Designing a Minibinder for Ribosyldihydronicotinamide Dehydrogenase [Quinone]

The target is ribosyldihydronicotinamide dehydrogenase [quinone], and the binder is a 64-residue minibinder.

Target sequence: MPGKNVLIVYAHQEPKSMNGSLKNIAVDVLQKQGCSIIISDLYSMNFNAAATRNDITGELCNPQHFRYGAETMEAFKKGVLCEDILKEQEKVKVADLIIFQFPLYWYSFPAIMKGWIDRVFVQGFAFDFPGCYDTGLLKDKLALLSFTTGGTEEMFSKDGMRGDIRMA

Starting binder sequence: MYVVFYLVRGDRLPLRARIRKDEGSDESAVLAAAARVLRRVVDILRSGSSSSSSRSIDIDLDSN

In silico complex, binder last:
């Protein structure tokens, strides 16, 4: 009956934080609804947030001028992306819903979560054209941005969603 | 303090929700409200409906 798969990408250092509690209530609710859940606890994983040439294990297409987006797109097609990226991509591939659980600091994702997005959402996998996520794997998936903010109502009502909108 | 939810599919936003918590509010009330939002998210996930509509949920936990 349920058969839905959920990936939670979670970024908070303190398990007793509101973000930790929100992650735990999400697991509880989703399990009671019959969903299968996988969690990428980025800080516990010591997830590498830096998008570098080392993300590619094979030969570069243009070793004379490194272009991360183009090189990772080709590496994805060839199946030669770094293993940690491939593992996360498999979690994304099977998920029907992806939940991003994080504190909003400086109107954006925490650096570790942004790095996960940079390294995992490779062109050809997550999107076909830069900045257009309605044409890739993610077009058919639901994404839930679940975040805490200490901002004022003014900050929220004006451009509190600007960072999230850009990333969506 | 706010807890904010945006549910996104492609370029659409089927649901957004906001929970406001004052310092005096109980954390368990925030989590109960979040659970209600998450159950709505699951309903949307199961329906598979192409959503041309969006929903907005605002929950204010002020002890007014």
């Amino acid at each position: 009956m349920p058969g839905k798969n959920v990936l939670i990408v979670y970024a908070h250092q303190e398990p007793k934080s509101m973000n930790g509690s929100l992650k735990n209530i999400a697991v509880d609710v989703l399990q009671k609804q019959g969903c299968s859940i996988i969690i990428s606890d980025l800080y516990s994983m010591n997830f590498n947030a830096a998008a570098t040439r080392n993300d590619i294990t094979g030969e570069l297409c243009n070793p004379q001028h490194f272009r991360y987006g183009a090189e990772t797109m080709e590496a994805f097609k060839k199946g030669v992306l770094c293993e940690d990226i491939l593992k996360e991509q498999e979690k994304v591939k099977v998920a029907d819903l992806i939940i991003f659980q994080f504190p909003l600091y400086w109107y954006s994702f925490p650096a570790i979560m942004k790095g996960w997005i940079d390294r995992v959402f490779v062109q050809g996998f997550a999107f076909d054209f830069p900045g257009c996520y309605d044409t890739g794997l993610l077009k058919d998936k639901l994404a839930l941005l679940s975040f805490t903010t200490g901002g004022t109502e003014e900050m929220f009502s004006k451009d509190g969603m600007r960072g999230d909108i850009r990333m969506a | 303090m706010y807890v904010v939810f945006y549910l996104v599919r492609g370029d659409r936003l089927p649901l957004r929700a906001r929970i406001r918590k004052d310092e005096g509010s109980d954390e368990s009330a925030v989590l109960a409200a979040a659970a209600r939002v998450l159950r709505r998210v699951v309903d949307i996930l199961r329906s598979g409906s192409s959503s041309s509509s969006s929903r907005s949920i605002d929950i204010d936990l002020d002890s007014n």

Every structure, contact and outcome here is computed, inferred from a structure prediction model's own scoring of the interface, and none has been measured.

What happens if the first candidate takes three mutations at once, Phe5Arg + Val30Leu + Leu45Phe? Predicted binding is greatly reduced, so the starting design remains the current lead. Phe5, on the binder's first strand, packs against the target's Leu144 and Ser146. Val30, on the helix, touches target Met18, and Leu45, near the helix end, sits among Lys4, Asp96, Leu97 and Leu142. In the candidate, none of the three new side chains is placed with confidence. A charged arginine probably suits the greasy neighborhood of Phe5 poorly, but the three mutations cannot be separated.

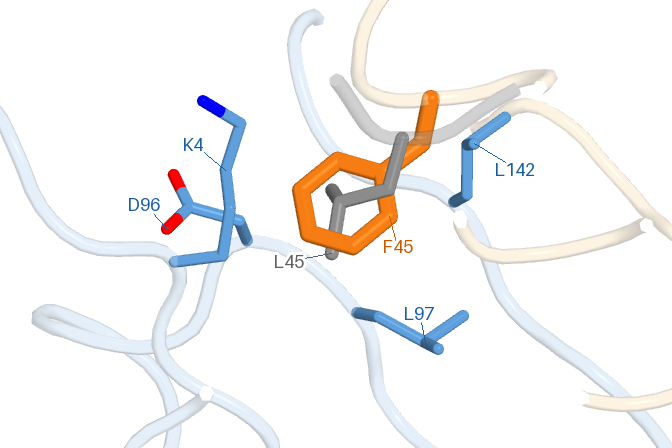
Leu45Phe, with the old side chain in gray, the new one in orange and the target's Lys4, Asp96, Leu97 and Leu142 in blue. Dashes in these pictures mark polar contacts in a single prediction; the text counts only contacts that most of the models share.

Can the strand carry charge a little further along, with a larger ring on the helix? The candidate is Tyr6Arg + Leu7Arg + Leu38Phe, and it is inferior by the score; the current lead stands. Arg6 keeps its backbone hydrogen bond with target Leu145, but the side-chain packing of Tyr6 on Leu145 and Phe147 is gone. Arg7 keeps Leu142 and gives up Leu144. Phe38 holds its old partners, Ile25, Ala26 and Val29, and adds Ile99 and Leu144. Perhaps the arginines cost more greasy contact than the phenylalanine supplies, though the trial cannot divide the blame.

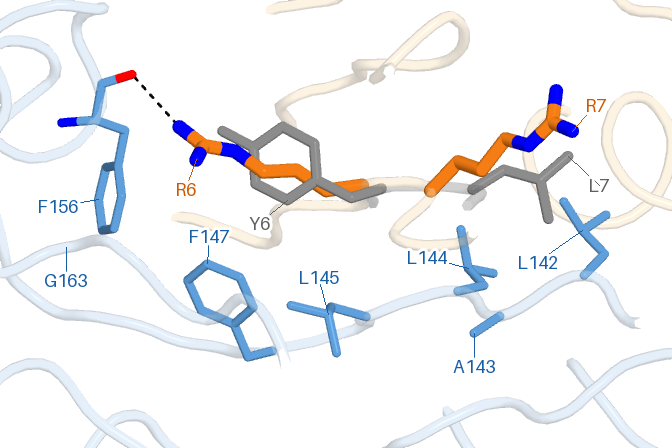
Tyr6Arg and Leu7Arg beside the target's Leu142, Leu144, Leu145 and Phe147.

Suppose position 7 stays greasy but grows, with Leu7Phe alone. What then? The modelled interaction gets weaker, and the lead keeps its leucine. Leu7 packs on target Leu142 and Leu144; Phe7 touches both and Ala143 besides. More contact has not helped here. The bulkier ring may fit less comfortably, but the contacts themselves do not show why.

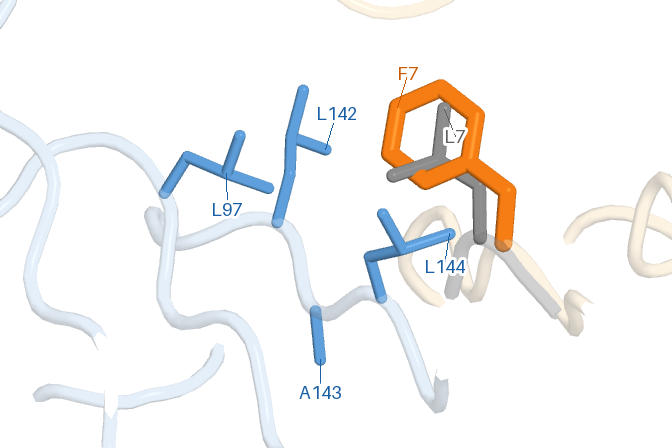
Leu7Phe beside the target's Leu97, Leu142, Ala143 and Leu144.

Now the helix: Ala34 lies close to target Leu22 with little real contact. Does Ala34Leu make better use of the space? It is disfavored by the calculation, and alanine stays. Leu34 does pack on Leu22 and Ile25, but Phe5 loses Leu144, Val30 loses Met18, and Leu38 exchanges Ile25 for Leu30. One inference is that the larger side chain gains its own contacts at its neighbors' expense.

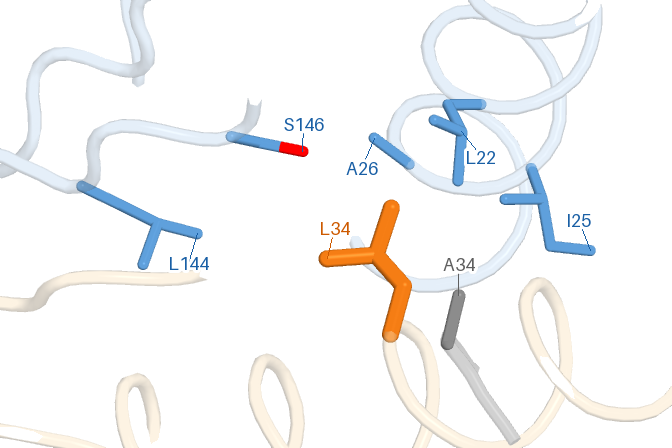
Ala34Leu beside the target's Leu22, Ile25, Ala26 and Leu144.

What do big aromatic rings do at the far end of the first strand? This candidate combines Val8Trp + Gly10Trp + Arg20Tyr, and predicted binding is reduced, so none is kept. Trp8 retains Val8's backbone hydrogen bond with target Ala143 and now packs on Ala143 and Arg166. Trp10, in the loop where glycine made almost no contact, reaches Phe100, Phe121, Leu138, Lys141 and Ala143. Tyr20, like Arg20, has no steady partner. The added contacts do not explain the loss, and no single mutation can be held responsible.

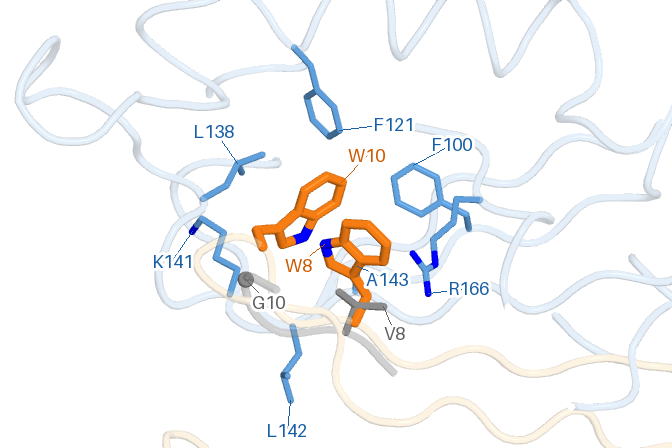
Val8Trp and Gly10Trp beside the target's Phe100, Phe121, Leu138, Lys141, Ala143 and Arg166.

At the other end of that strand, Met1 packs on target Met18 and Thr148. Would a ring serve as well, as in Met1Tyr? The candidate is inferior by the score, and Met1 stays in the lead. Tyr1 still meets Met18 but loses Thr148, while Tyr6 picks up Phe156. Methionine's flexible chain may simply suit this edge better than a rigid ring.

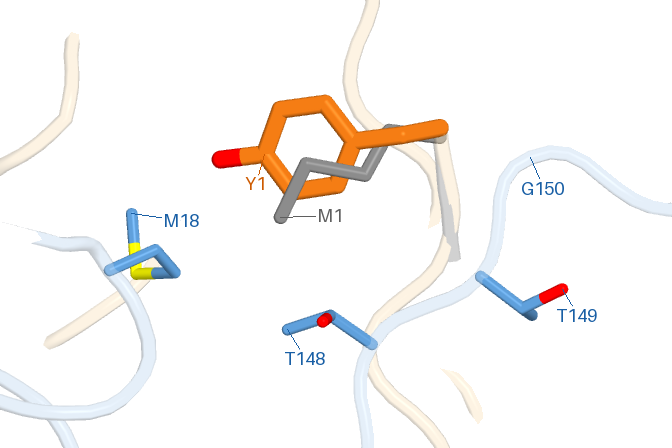
Met1Tyr beside the target's Met18, Thr148, Thr149 and Gly150.

Val3, also on the first strand, packs on target Leu22. What does Val3Trp bring? It is predicted to diminish binding, and valine remains. Trp3 keeps Leu22 and even gains a hydrogen bond to Ser146. Elsewhere, though, Leu38 loses Ile25, Val41 loses Leu144 and Arg46 loses its packing on Gln33. The inference is that so large a side chain disturbs the helix's contacts.

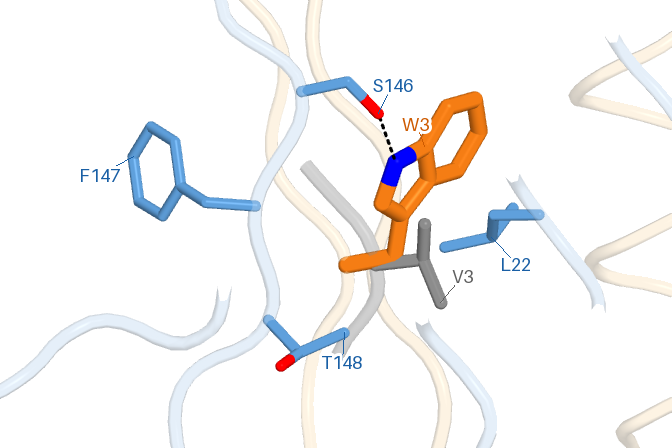
Val3Trp beside the target's Leu22, Ser146, Phe147 and Thr148.

Leu38 sits mid-helix against target Ile25, Ala26 and Val29. Can a long, charged side chain take its place, as in Leu38Lys? Predicted binding falls sharply, and leucine is retained. Lys38 is not placed with confidence, so its new contacts cannot be read. The likely reason is plain: a positive charge is a poor match for a greasy patch.

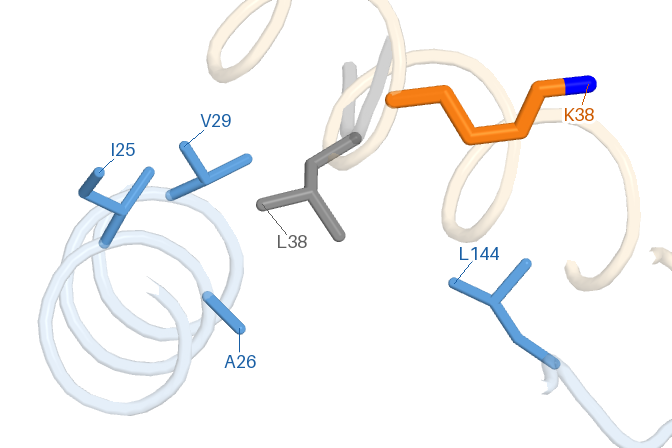
Leu38Lys beside the target's Ile25, Ala26, Val29 and Leu144.

How much does trimming the helix matter? Consider Asp11Glu + Leu31Ala + Ala34Ser. Predicted binding is essentially unchanged, and the current lead is kept. Leu31 packs on target Ser21 and Leu22; Ala31 touches Ile25 instead. Ser34 makes as little contact as Ala34 did. In the loop, Glu11 comes near Asp134, a target residue of the same charge. Small losses and gains may be canceling, but the combination hides them.

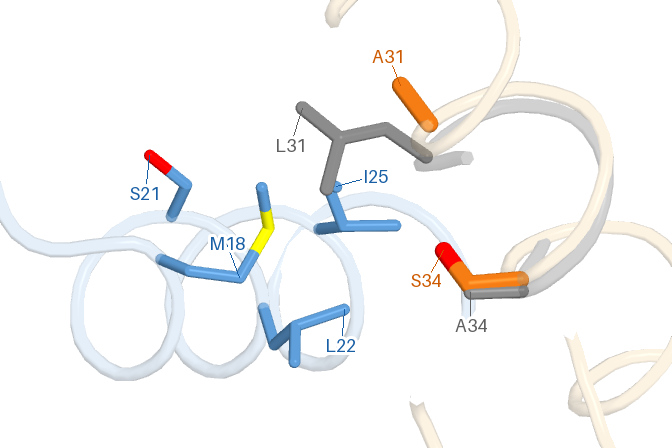
Leu31Ala and Ala34Ser beside the target's Met18, Ser21, Leu22 and Ile25.

And if position 31 alone becomes polar, with Leu31Gln? The modelled interaction gets weaker, and Leu31 stays. Gln31 gives up target Ser21 and Leu22 and packs on Ile25, the same shift seen with alanine. Its polar end is probably less at home beside these greasy residues.

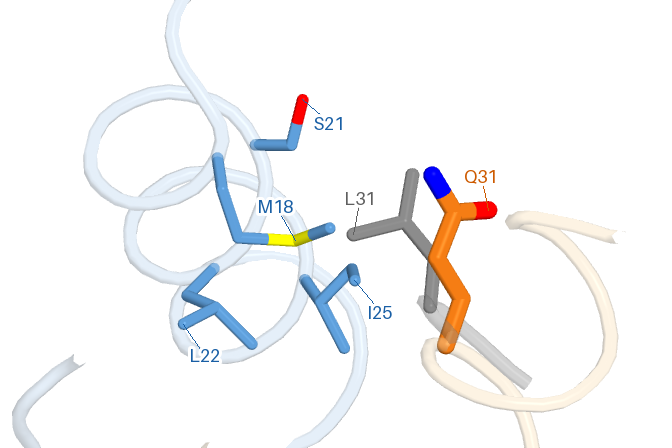
Leu31Gln beside the target's Met18, Ser21, Leu22 and Ile25.

Do gentle changes on the strand register at all? The candidate Val4Ile + Phe5Tyr + Ser54Val is rated about level with the current lead, which is not replaced. Ile4 preserves both the backbone hydrogen bond with target Phe147 and the packing on it. Tyr5 still packs on Leu144 and Ser146, and position 54 has no steady contact either way. Val41 loses Leu97. The replacements resemble the originals, which may be why so little changes.

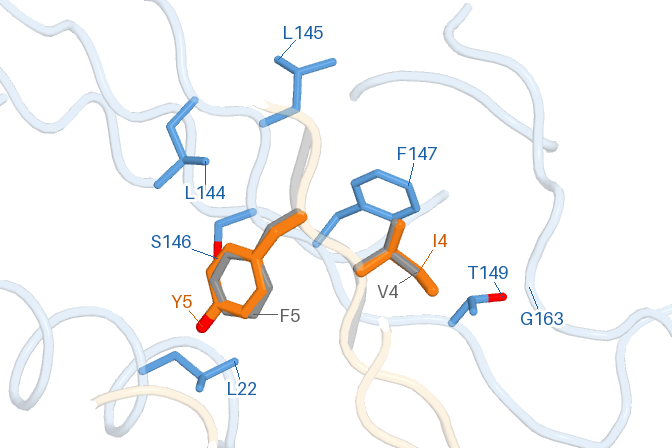
Val4Ile and Phe5Tyr beside the target's Leu144, Leu145, Ser146 and Phe147.

Ala35, on the helix, only grazes target Ile25 and Val29. Does a small polar group there, Ala35Ser, make a difference? None of note: predicted binding is unchanged, and alanine stays. Ser35 grazes the same two residues, and Val41 loses Leu97. So slight a change in size plausibly has a slight effect.

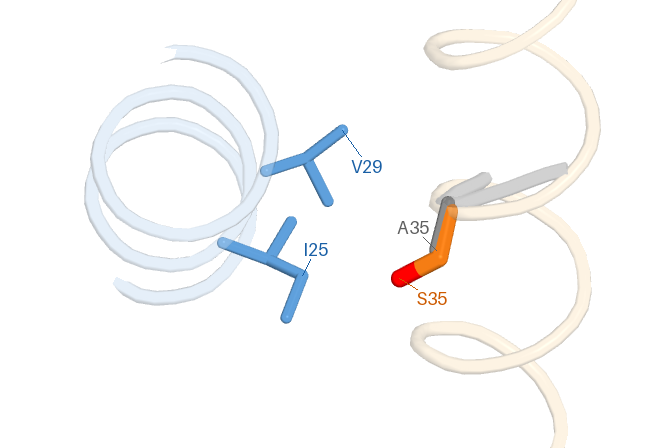
Ala35Ser beside the target's Ile25 and Val29.

Arg46, near the helix end, hydrogen-bonds to the side chain and backbone of target Gln33 and packs on it. What if its charge is reversed, in Arg20Ala + Ala34Ile + Arg46Glu? By the calculation this candidate roughly ties with the lead, which stands. Glu46 hardly touches Lys4 and Gln33, and the hydrogen bonds vanish. Ile34 packs on Leu22, position 20 stays without a steady partner, and Glu27 and Val30 both lose Met18. Perhaps Arg46's bonds count for little, or Ile34 compensates; the trial cannot say which.

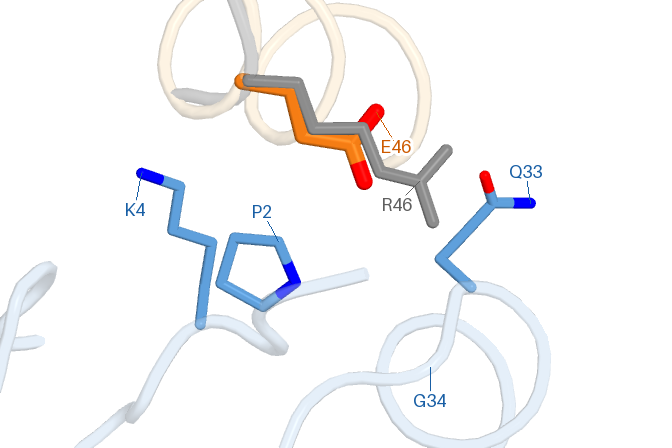
Arg46Glu beside the target's Pro2, Lys4, Gln33 and Gly34.

Return to Met1: does a shorter greasy side chain suffice, as in Met1Val? It is disfavored by the calculation, so Met1 remains. Val1 loses target Met18 and Thr148 and merely brushes Thr149. Valine is probably too short to fill methionine's role.

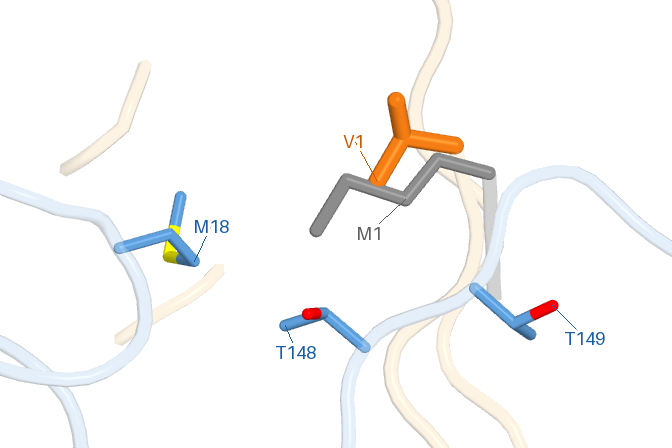
Met1Val beside the target's Met18, Thr148 and Thr149.

What about a larger, ring-bearing residue at position 35, with Ala35His? Predicted binding holds steady, and the lead keeps alanine. His35 now packs properly on target Ile25 and Val29, while Leu31 loses Leu22 and Val41 loses Leu97. The gain and the losses may offset each other.

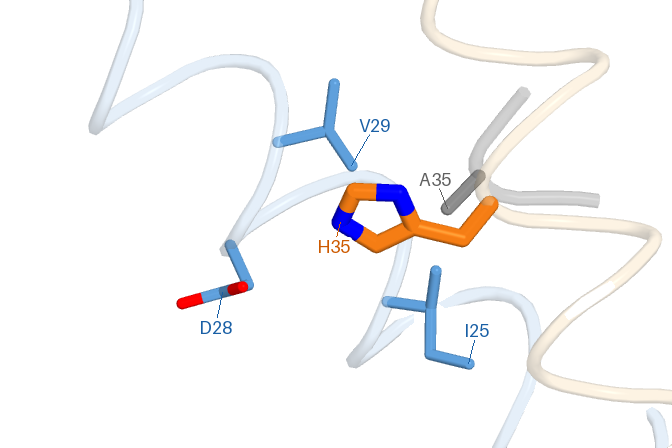
Ala35His beside the target's Ile25, Asp28 and Val29.

Val8 holds target Ala143 through a backbone hydrogen bond, while its side chain does little. What does Val8Tyr do on its own? It is superior by the score and becomes the current lead. The backbone bond survives, Tyr8 packs on Leu145, and Tyr6 gains Phe156. The likely benefit is aromatic surface where valine offered little.

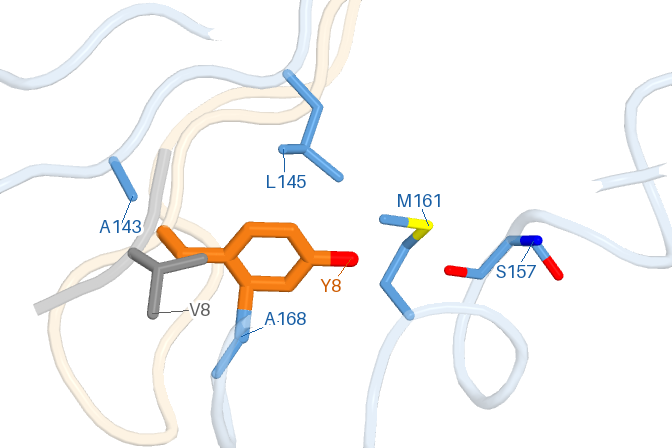
Val8Tyr beside the target's Ala143, Leu145, Ser157, Met161 and Ala168.

With Tyr8 in place, look at Lys21, on the second strand, which has no steady contact with the target. Does Lys21Tyr give it one? Yes, and predicted binding is improved; this candidate is the new current lead. Tyr21 packs on target Met18, although Val4 loses Glu153 and Tyr6 loses Ser157. A ring against methionine is a reasonable greasy pairing, and probably the source of the gain.

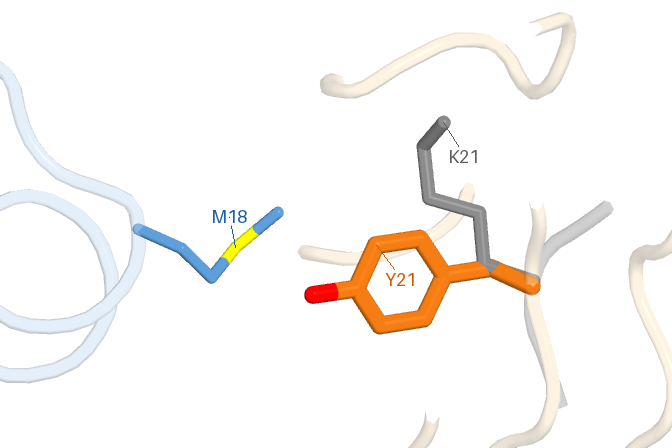
Lys21Tyr beside the target's Met18.

Tyr2 bonds through its backbone to target Thr149 and packs on Thr149 and Gly151. Is its hydroxyl needed, or will Tyr2Phe do? Predicted binding is unchanged, and tyrosine stays. Phe2 keeps the backbone bond and Gly151 but loses the packing on Thr149, while Tyr8 gains Ile165. The hydroxyl seems to matter little here.

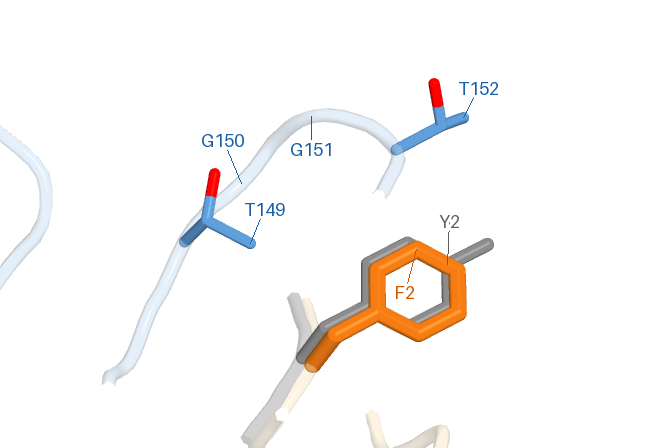
Tyr2Phe beside the target's Thr149, Gly150, Gly151 and Thr152.

Finally, what comes of joining Val4Asp + Ser25Thr + Val42Tyr? The combination is predicted to boost binding, and all three mutations enter the lead. Asp4 keeps the backbone bond with target Phe147 and still packs on it. Thr25, in a loop, has no steady contact, as before. On the helix, Val42 touched only Gln33, whereas Tyr42 packs on Leu30, Gln33 and Cys35. Ile44 gains Leu142, and Arg46 loses its hydrogen bonds to Gln33. Tyr42's wider contact is a plausible contributor, but the three were never tested apart.

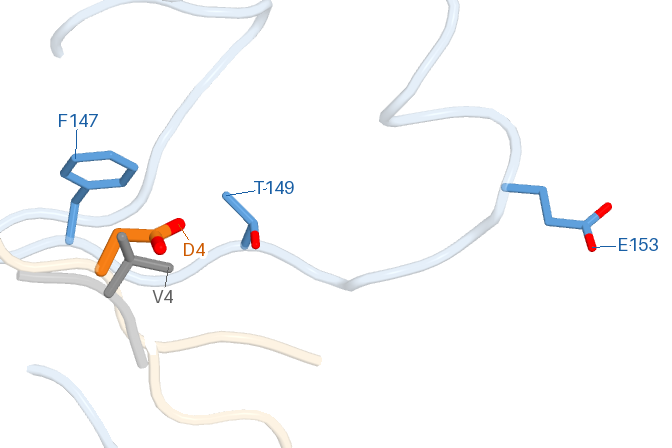
Val4Asp beside the target's Phe147, Thr149 and Glu153.

That candidate is the overall best. It carries Val4Asp, Val8Tyr, Lys21Tyr, Ser25Thr and Val42Tyr, and its predicted binding is far better than the starting design's.

Final binder sequence: MYVDFYLYRGDRLPLRARIRYDEGTDESAVLAAAARVLRRVYDILRSGSSSSSSRSIDIDLDSN

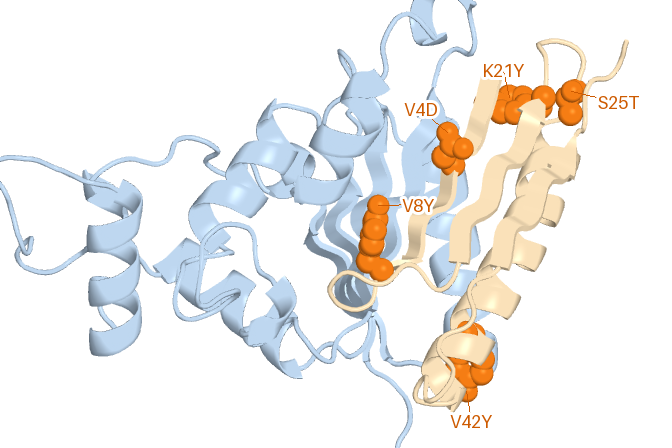
The whole final complex, with the target in pale blue, the binder in pale orange and the side chains that differ from the start as orange spheres.

So what does this target want from a binder? The predictions favor a first strand that pairs, backbone to backbone, with the target's Ala143, Leu145, Phe147 and Thr149, through binder positions 8, 6, 4 and 2. Between them, position 7 favors leucine over phenylalanine, and position 3 favors valine over tryptophan. Position 5 tolerates phenylalanine or, in combination, tyrosine. Position 1 favors methionine over tyrosine or valine.

On the helix, Leu38 should stay greasy, since lysine there is strongly disfavored against Ile25, Ala26 and Val29. Leu31 is preferred to glutamine, though alanine passed within a combination. Position 35 is forgiving. Position 34 is best kept small: leucine alone hurt, while isoleucine was tolerated only in company.

Tyrosine is favored at positions 8 and 21, and perhaps at 42, where it arrived with other mutations. Arg46's hydrogen bonds to Gln33 look dispensable, since candidates without them held level or improved, always with other changes present. What the predictions advise against is charge facing the greasy patches, and bulk added merely to collect contacts: several candidates touched more of the target and still scored worse.